Target, a BON domain-containing protein from a Gammaproteobacteria bacterium: MVGSEGRTIGEYTDDRGIHTIVKVRLIKEASILARRINVDVHKGVVTLYGRVRSESERRRAKELVVTVKGVTTVEDRLLVRP

Starting antibody Fv: VH: QVQLTESGPGLVAPSQSLSITCTVSGFLRTFELDHWVRQPPGKGLEWLVVINSDDDEDYNSALKSRLSISKDNSKSQVFLKMNSLQTDDTAMYYCARDFGMQYWGQGTTLTVSS VL: DIELTQSPATLSVTPGDSVSLSCRASQSVDDFLHWYQQKSHESPRLLIKYASEPVSGIPSRFSGSGSGTDFTLSINSVETEDFGMYFCQQALRNPWTFGGGTKLEIK

Co-folded model of the target and the binder:
Amino acid sequence: MVGSEGRTIGEYTDDRGIHTIVKVRLIKEASILARRINVDVHKGVVTLYGRVRSESERRRAKELVVTVKGVTTVEDRLLVRP
Amino acid sequence: QVQLTESGPGLVAPSQSLSITCTVSGFLRTFELDHWVRQPPGKGLEWLVVINSDDDEDYNSALKSRLSISKDNSKSQVFLKMNSLQTDDTAMYYCARDFGMQYWGQGTTLTVSS
Amino acid sequence: DIELTQSPATLSVTPGDSVSLSCRASQSVDDFLHWYQQKSHESPRLLIKYASEPVSGIPSRFSGSGSGTDFTLSINSVETEDFGMYFCQQALRNPWTFGGGTKLEIK
Repeated sequence: MVGSEGRTIGEYTDDRGIHTIVKVRLIKEASILARRINVDVHKGVVTLYGRVRSESERRRAKELVVTVKGVTTVEDRLLVRP
Repeated sequence: QVQLTESGPGLVAPSQSLSITCTVSGFLRTFELDHWVRQPPGKGLEWLVVINSDDDEDYNSALKSRLSISKDNSKSQVFLKMNSLQTDDTAMYYCARDFGMQYWGQGTTLTVSS
Repeated sequence: DIELTQSPATLSVTPGDSVSLSCRASQSVDDFLHWYQQKSHESPRLLIKYASEPVSGIPSRFSGSGSGTDFTLSINSVETEDFGMYFCQQALRNPWTFGGGTKLEIK
């Protein structure tokens, strides 16, 4: 049923929408070099791969993805390269 | 520093609705999560619902027909509503913030009793 | 739902002892596993995030390890202020779930 902001039954985010939201969140985050992070989305599974500079950056990237509507799992294939 | 304070009705009759408010101060990140978690007396913790900075909501599926979350950014408040209360909804209700829930309020007790 | 099973339910120890608390997930949660301490009449306190990352300000005697389904919280040389409840929590799949807790108490 509709939540408090007027969202309707059936509102959803498909894989393309998930991908866009994830990329936007990564790009907006100051602690992340989003250009080095690749995103693949398939049936709500988000795979993150590429390079990050620290464990902290790796985990921040995952935080930004795990709560995107429609995401069922995050597969972390990021490499920490300082 | 982030601080959270819950306020709620304390005592509610069965079949009525709960409305509790979390007032939040302090923001350092561009994207945050706000959670509600409850703890029945002498028992463990149960996650209820989250709302994020983009107003996406994700609910504990066992309770989602009875729950709603919302927020008012102009007042820095997050709201929990729960319908059709029963005595086993008696618990301490906490709001919490961040991805490992790093910030917690002090909790507000709800007793559901005739 | 991902079930988190914590063991033992209770640990009775003398200050100075070192202990390990177990959390097992019914299916993999990768490293999306957090540990909390809750003292009597207090709100939970986050100790370790993502299985092994200590939160700033947490005493160095606390450490976490594991990934997938098996996780451990270790307390090296327990101090009197450490007694209380410890909960693990997964944040990978809806609903986010907590373990049943381990009570750390004085022997």

The site covers helical Arg25 and the Glu55 to Thr67 stretch, the loop from Val68 to Thr72, and strand residues Thr73, Val74 and Asp76. Numbering is sequential along each chain; binder residues carry VH or VL, and unprefixed residues are the target's. All structures and outcomes here are computed, with no assay behind them.

The first step is VH N52Q in CDR-H2. The starting design has no reliable pose, so the old contacts are unknown. The variant is predicted to bind more tightly than the start and becomes the running best. VH Gln52 hydrogen-bonds to Arg25 and to both side chain and backbone of Thr67, probably helped by its extra reach.

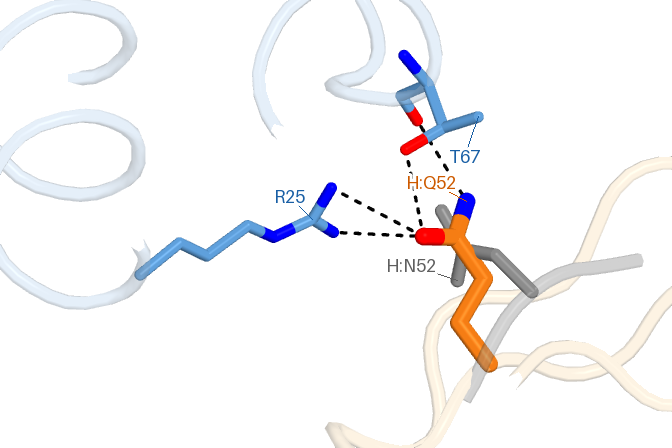
VH N52Q with Arg25 and Thr67; close-ups show old side chains in gray, new ones in orange and target residues in blue. Dashes in these pictures mark polar contacts in a single prediction; the description keeps to bonds found in a majority of the models.

Next comes VH L28S/F31W/D58L with VL P54L. VH Phe31 rests against Arg25 and Leu64 and hydrogen-bonds to Arg60 through its backbone, VH Asp58 pairs with Lys69, and the other two lack steady contacts. The set makes the binder far stickier in the prediction and is kept. VH Trp31 packs against Arg25, Arg60 and Leu64, while VH Leu58 skims Val66 to Val71. The pose shifts, bringing VH Asp56 from Lys69 to Arg25 as its salt-bridge partner, VL Asp30 to Lys62 and VH Phe99 onto Val66. That reseating may explain the gain, but no single mutation can be credited.

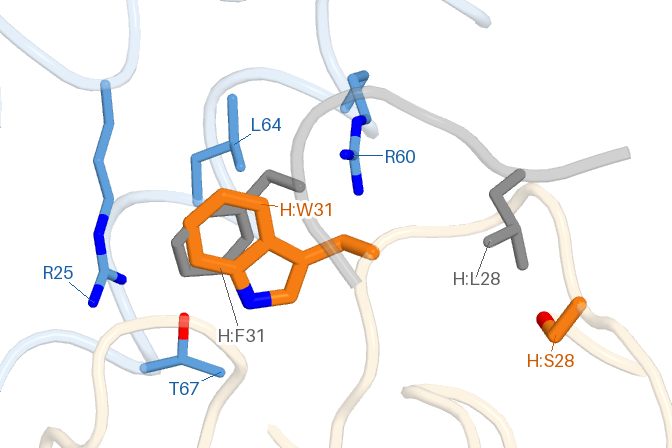
VH F31W and L28S with Arg25, Arg60, Leu64 and Thr67.

VL D30S removes a CDR-L1 carboxylate that pairs with Lys62 but sits near Asp76. With it in place, predicted binding is weaker than for the running best. Serine hydrogen-bonds to Lys62 and VL Asp31 takes over the salt bridge, but VL Phe32 comes off Arg59 and VL Trp96 off Val66. The original pairing seems to help seat VL.

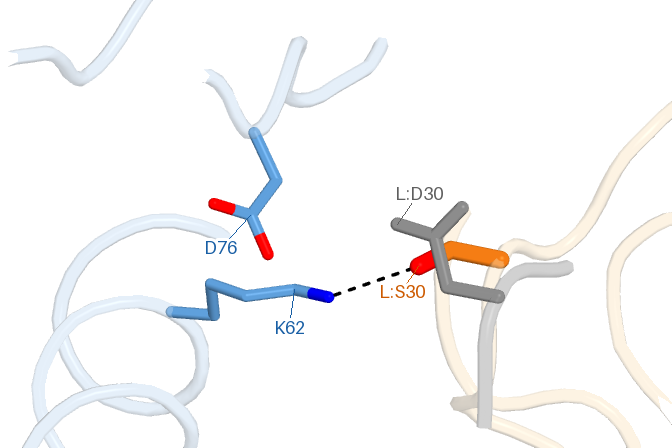
VL D30S with Lys62 and Asp76.

VL L92E changes a CDR-L3 residue whose backbone hydrogen-bonds to Thr73. The binder is expected to be far looser. No reliable pose remains to explain why, though a charge may be costly where leucine sat.

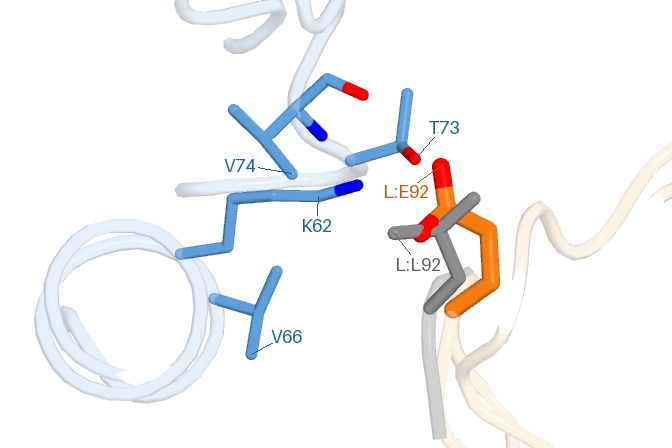
VL L92E overlaid on the earlier pose, with Lys62, Val66, Thr73 and Val74.

Then comes VH W31F/D56E/F99N with VL L92F. VH Trp31 lies against Arg25, Arg60 and Leu64, VH Asp56 links Arg25 and Lys69, VH Phe99 covers Glu63, Val66 and Thr67, and VL Leu92 bonds to Thr73. Together these leave the modelled binder much less sticky. VH Phe31 keeps the same partners and VL Phe92 packs against Thr73, but VH Glu56 and VH Asn99 only graze the target. Losing both a salt bridge and aromatic cover is a plausible cause.

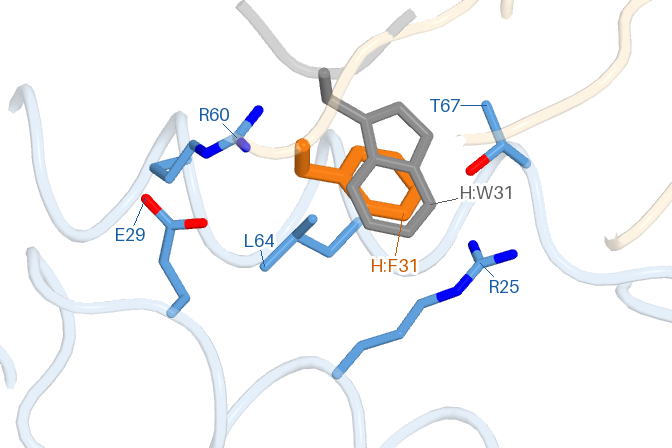
VH W31F with Arg25, Glu29, Arg60, Leu64 and Thr67.

VL E53D shortens a CDR-L2 acid that pairs with Arg59. Computed binding is stronger, making this the running best. The salt bridge persists and VH Trp31 leaves Leu64, so the contacts don't explain the gain; perhaps the shorter side chain gives up less freedom on pairing.

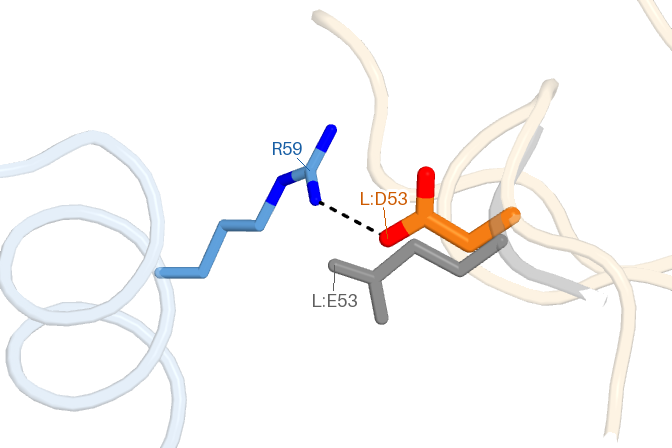
VL E53D with Arg59.

VL L92E is tried on this background, where the leucine's backbone still bonds to Thr73. The prediction is a far looser binder. Again there is no dependable pose, suggesting that the position tolerates acid poorly.

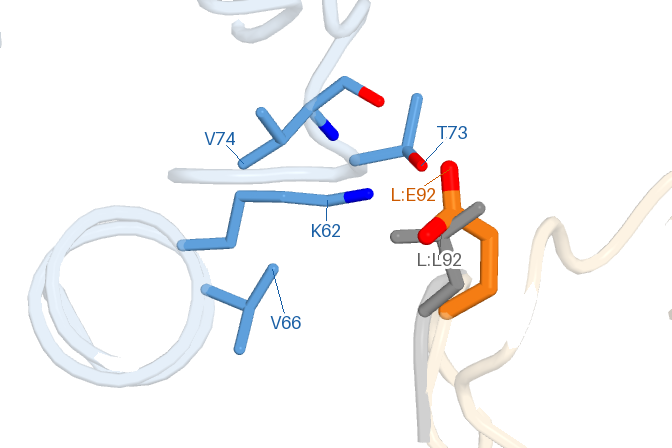
VL L92E overlaid on the earlier pose, with Lys62, Val66, Thr73 and Val74.

The next step combines VH F99L with VL F32K/Y50T/R93K. The three aromatics cover the helix between Arg59 and Thr67, all touching Glu63, while VL Arg93 lies along Thr72 and Thr73. The combination is predicted to be much less sticky. No pose can be trusted, and stripping three rings from one helix face probably removes too much packing.

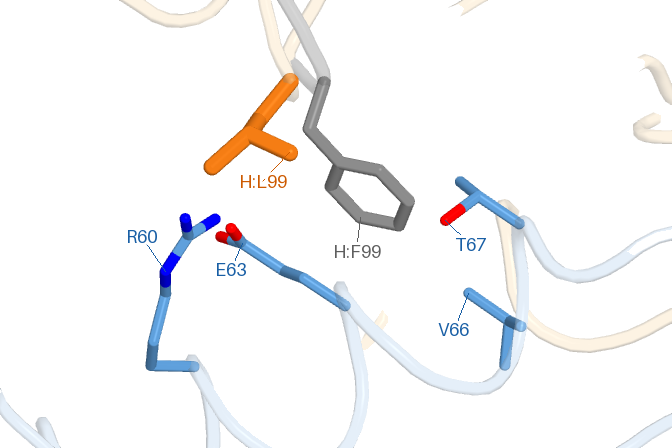
VH F99L overlaid on the earlier pose, with Arg60, Glu63, Val66 and Thr67.

VH D56S replaces the acid that pairs with Arg25, packs against Lys69 and hydrogen-bonds to its backbone. Predicted binding is about the same, and the running best stays. Serine hydrogen-bonds to Arg25, while VH Trp31 gains packing on Arg25 and VH Leu58 on Lys69. These may offset the lost charge and the contacts VL Leu92 and VL Arg93 give up.

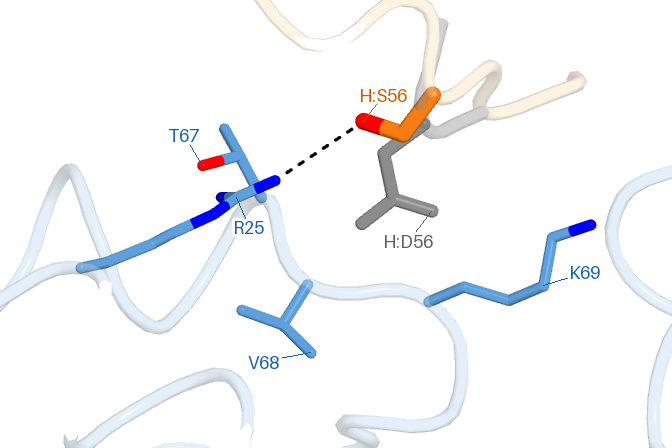
VH D56S with Arg25, Thr67, Val68 and Lys69.

VH Q52M with VL F32M/L92D/R93E alters the hydrogen bonds to Arg25 and Thr67, the ring over Arg59, Lys62 and Glu63, and the CDR-L3 contacts with Thr72 and Thr73. The binder is expected to be far looser. It has no convincing pose; the acid at VL 92 is a suspect, but the mutations can't be separated.

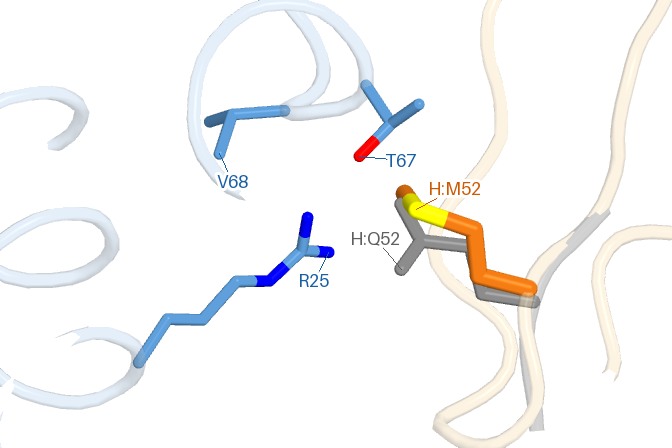
VH Q52M overlaid on the earlier pose, with Arg25, Thr67 and Val68.

Next is VH W31F/E57T/L58N with VL F32W. VH Trp31 now lacks steady contact, VH Glu57 brushes Lys69, VH Leu58 rests on Thr67, and VL Phe32 covers Arg59, Lys62 and Glu63. These make the modelled binder far less sticky. VH Phe31 contacts Arg25, Arg60 and Leu64, but VH Thr57 and VH Asn58 only skim the surface, and VL Trp32 trades Arg59 for Val66. VL Asp30 loses Lys62, while VH Arg29 nears Arg60 and VH Asp98 nears Glu63, so poorer charge matching may contribute.

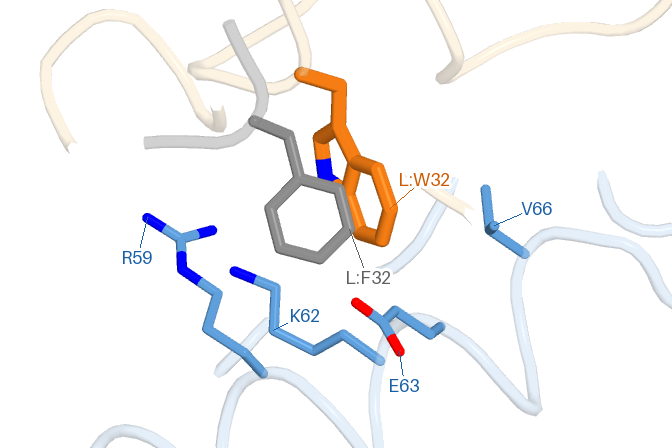
VL F32W with Arg59, Lys62, Glu63 and Val66.

VL D30S returns, now alongside VL Asp53, again removing the acid paired with Lys62. Computed binding is much weaker than for the running best. Serine hardly reaches Lys62, and although VL Asp31 steps in, VL Phe32 leaves Arg59 and VH Asp56 leaves Lys69. The charge apparently matters at this exact position.

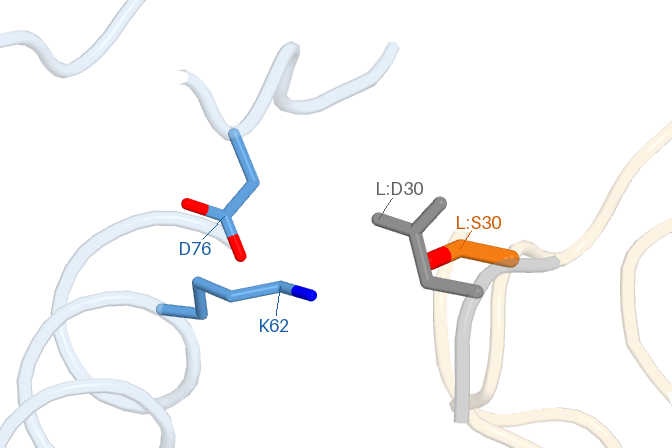
VL D30S with Lys62 and Asp76.

VH D56P revisits the residue linking Arg25 and Lys69. The prediction is a looser binder. Proline packs against Lys69 but offers Arg25 no hydrogen bond. VH Asp55 replaces VH Asp54 at Arg25, and VH Gln52 loses a bond to Thr67, suggesting that proline distorts the loop in a way serine doesn't.

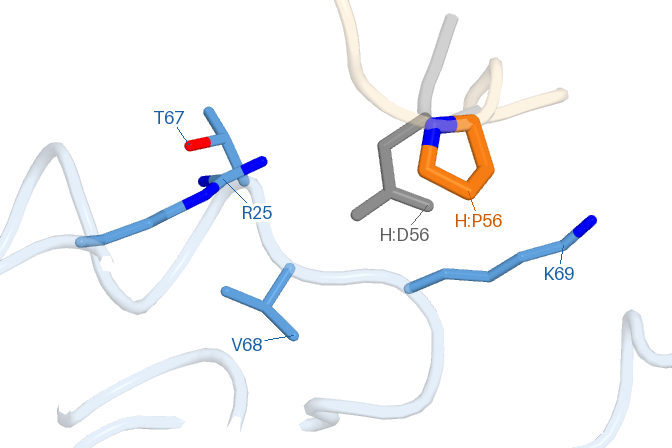
VH D56P with Arg25, Thr67, Val68 and Lys69.

VH Q52M/D54P/D56W with VL Y50G replaces three polar partners of Arg25, plus a tyrosine that packs against Arg59 and Glu63 and hydrogen-bonds to the latter. The set is predicted to be far less sticky. In a shifted pose, VH Met52 rests on Arg25, VH Trp56 on Thr67 and Lys69, VH Pro54 has no steady partner, and VL Gly50 bonds to Arg59 through its backbone. Nonpolar packing seems a poor substitute for the polar network, though the missing tyrosine may matter too.

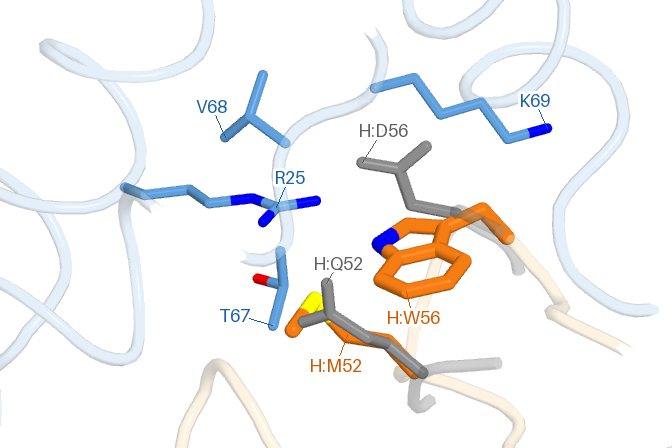
VH D56W and Q52M with Arg25, Thr67, Val68 and Lys69.

Then comes VL D30L/D31E/Y50H/R93H. VL Asp30 pairs with Lys62, VL Asp31 pairs with Arg59 near Glu55, VL Tyr50 covers Arg59 and Glu63, and VL Arg93 lies on Thr72 and Thr73. With these in place, modelled binding is weaker. VL His50 preserves the tyrosine's contacts and VL Glu31 reaches both Arg59 and Lys62, but VL Leu30 and VL His93 make only glancing contact and the pose moves. As before, a neighboring acid seems unable to stand in for VL Asp30.

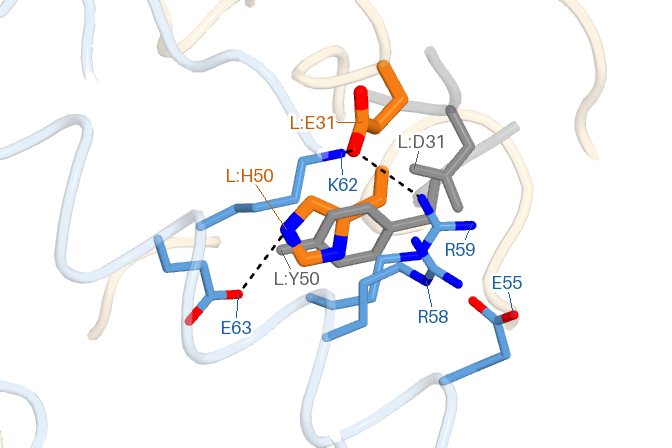
VL Y50H and D31E with Glu55, Arg58, Arg59, Lys62 and Glu63.

VH F99W enlarges the CDR-H3 ring over Glu63, Val66 and Thr67. The binder is expected to be looser. Tryptophan keeps those partners, but VH Asp56 loses Lys69, VL Arg93 loses Thr72, and VH Glu32 approaches Glu63. The extra bulk probably nudges neighboring loops out of place.

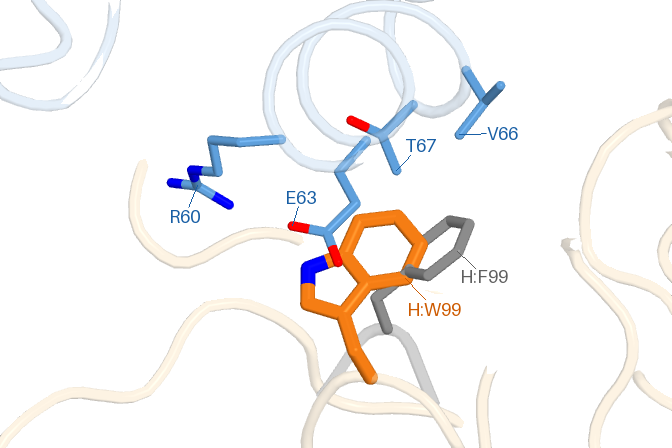
VH F99W with Arg60, Glu63, Val66 and Thr67.

The best design overall carries VH L28S/F31W/N52Q/D58L and VL E53D/P54L. It has a confidently modelled interface and is predicted to bind far better than the start.

Final sequence: VH: QVQLTESGPGLVAPSQSLSITCTVSGFSRTWELDHWVRQPPGKGLEWLVVIQSDDDELYNSALKSRLSISKDNSKSQVFLKMNSLQTDDTAMYYCARDFGMQYWGQGTTLTVSS VL: DIELTQSPATLSVTPGDSVSLSCRASQSVDDFLHWYQQKSHESPRLLIKYASDLVSGIPSRFSGSGSGTDFTLSINSVETEDFGMYFCQQALRNPWTFGGGTKLEIK

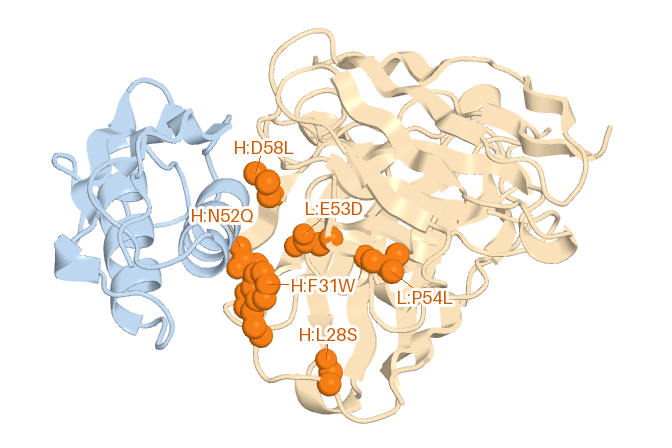
The final complex, with the target pale blue, the binder pale orange and side chains that differ from the start as orange spheres.

For this target, the predictions favor acids facing its basic residues: aspartate at VL 30 for Lys62, at VL 31 and VL 53 for Arg59, and at VH 54 for Arg25. Glutamine at VH 52 ties Arg25 to Thr67, and VH 56 suits a small hydrogen-bonding residue, either aspartate or serine. The helix from Arg59 to Thr67 is covered by VH Phe99, VL Phe32, VL Tyr50 and VL Trp96, though only VH 99 is tested alone, where phenylalanine beats tryptophan. VL Leu92, VL Arg93 and VL Asn94 hold Thr72 and Thr73, partly through backbone hydrogen bonds. The predictions argue against glutamate at VL 92, losing the acid at VL 30, proline at VH 56 and, less certainly, removing several aromatics or Arg25 partners at once.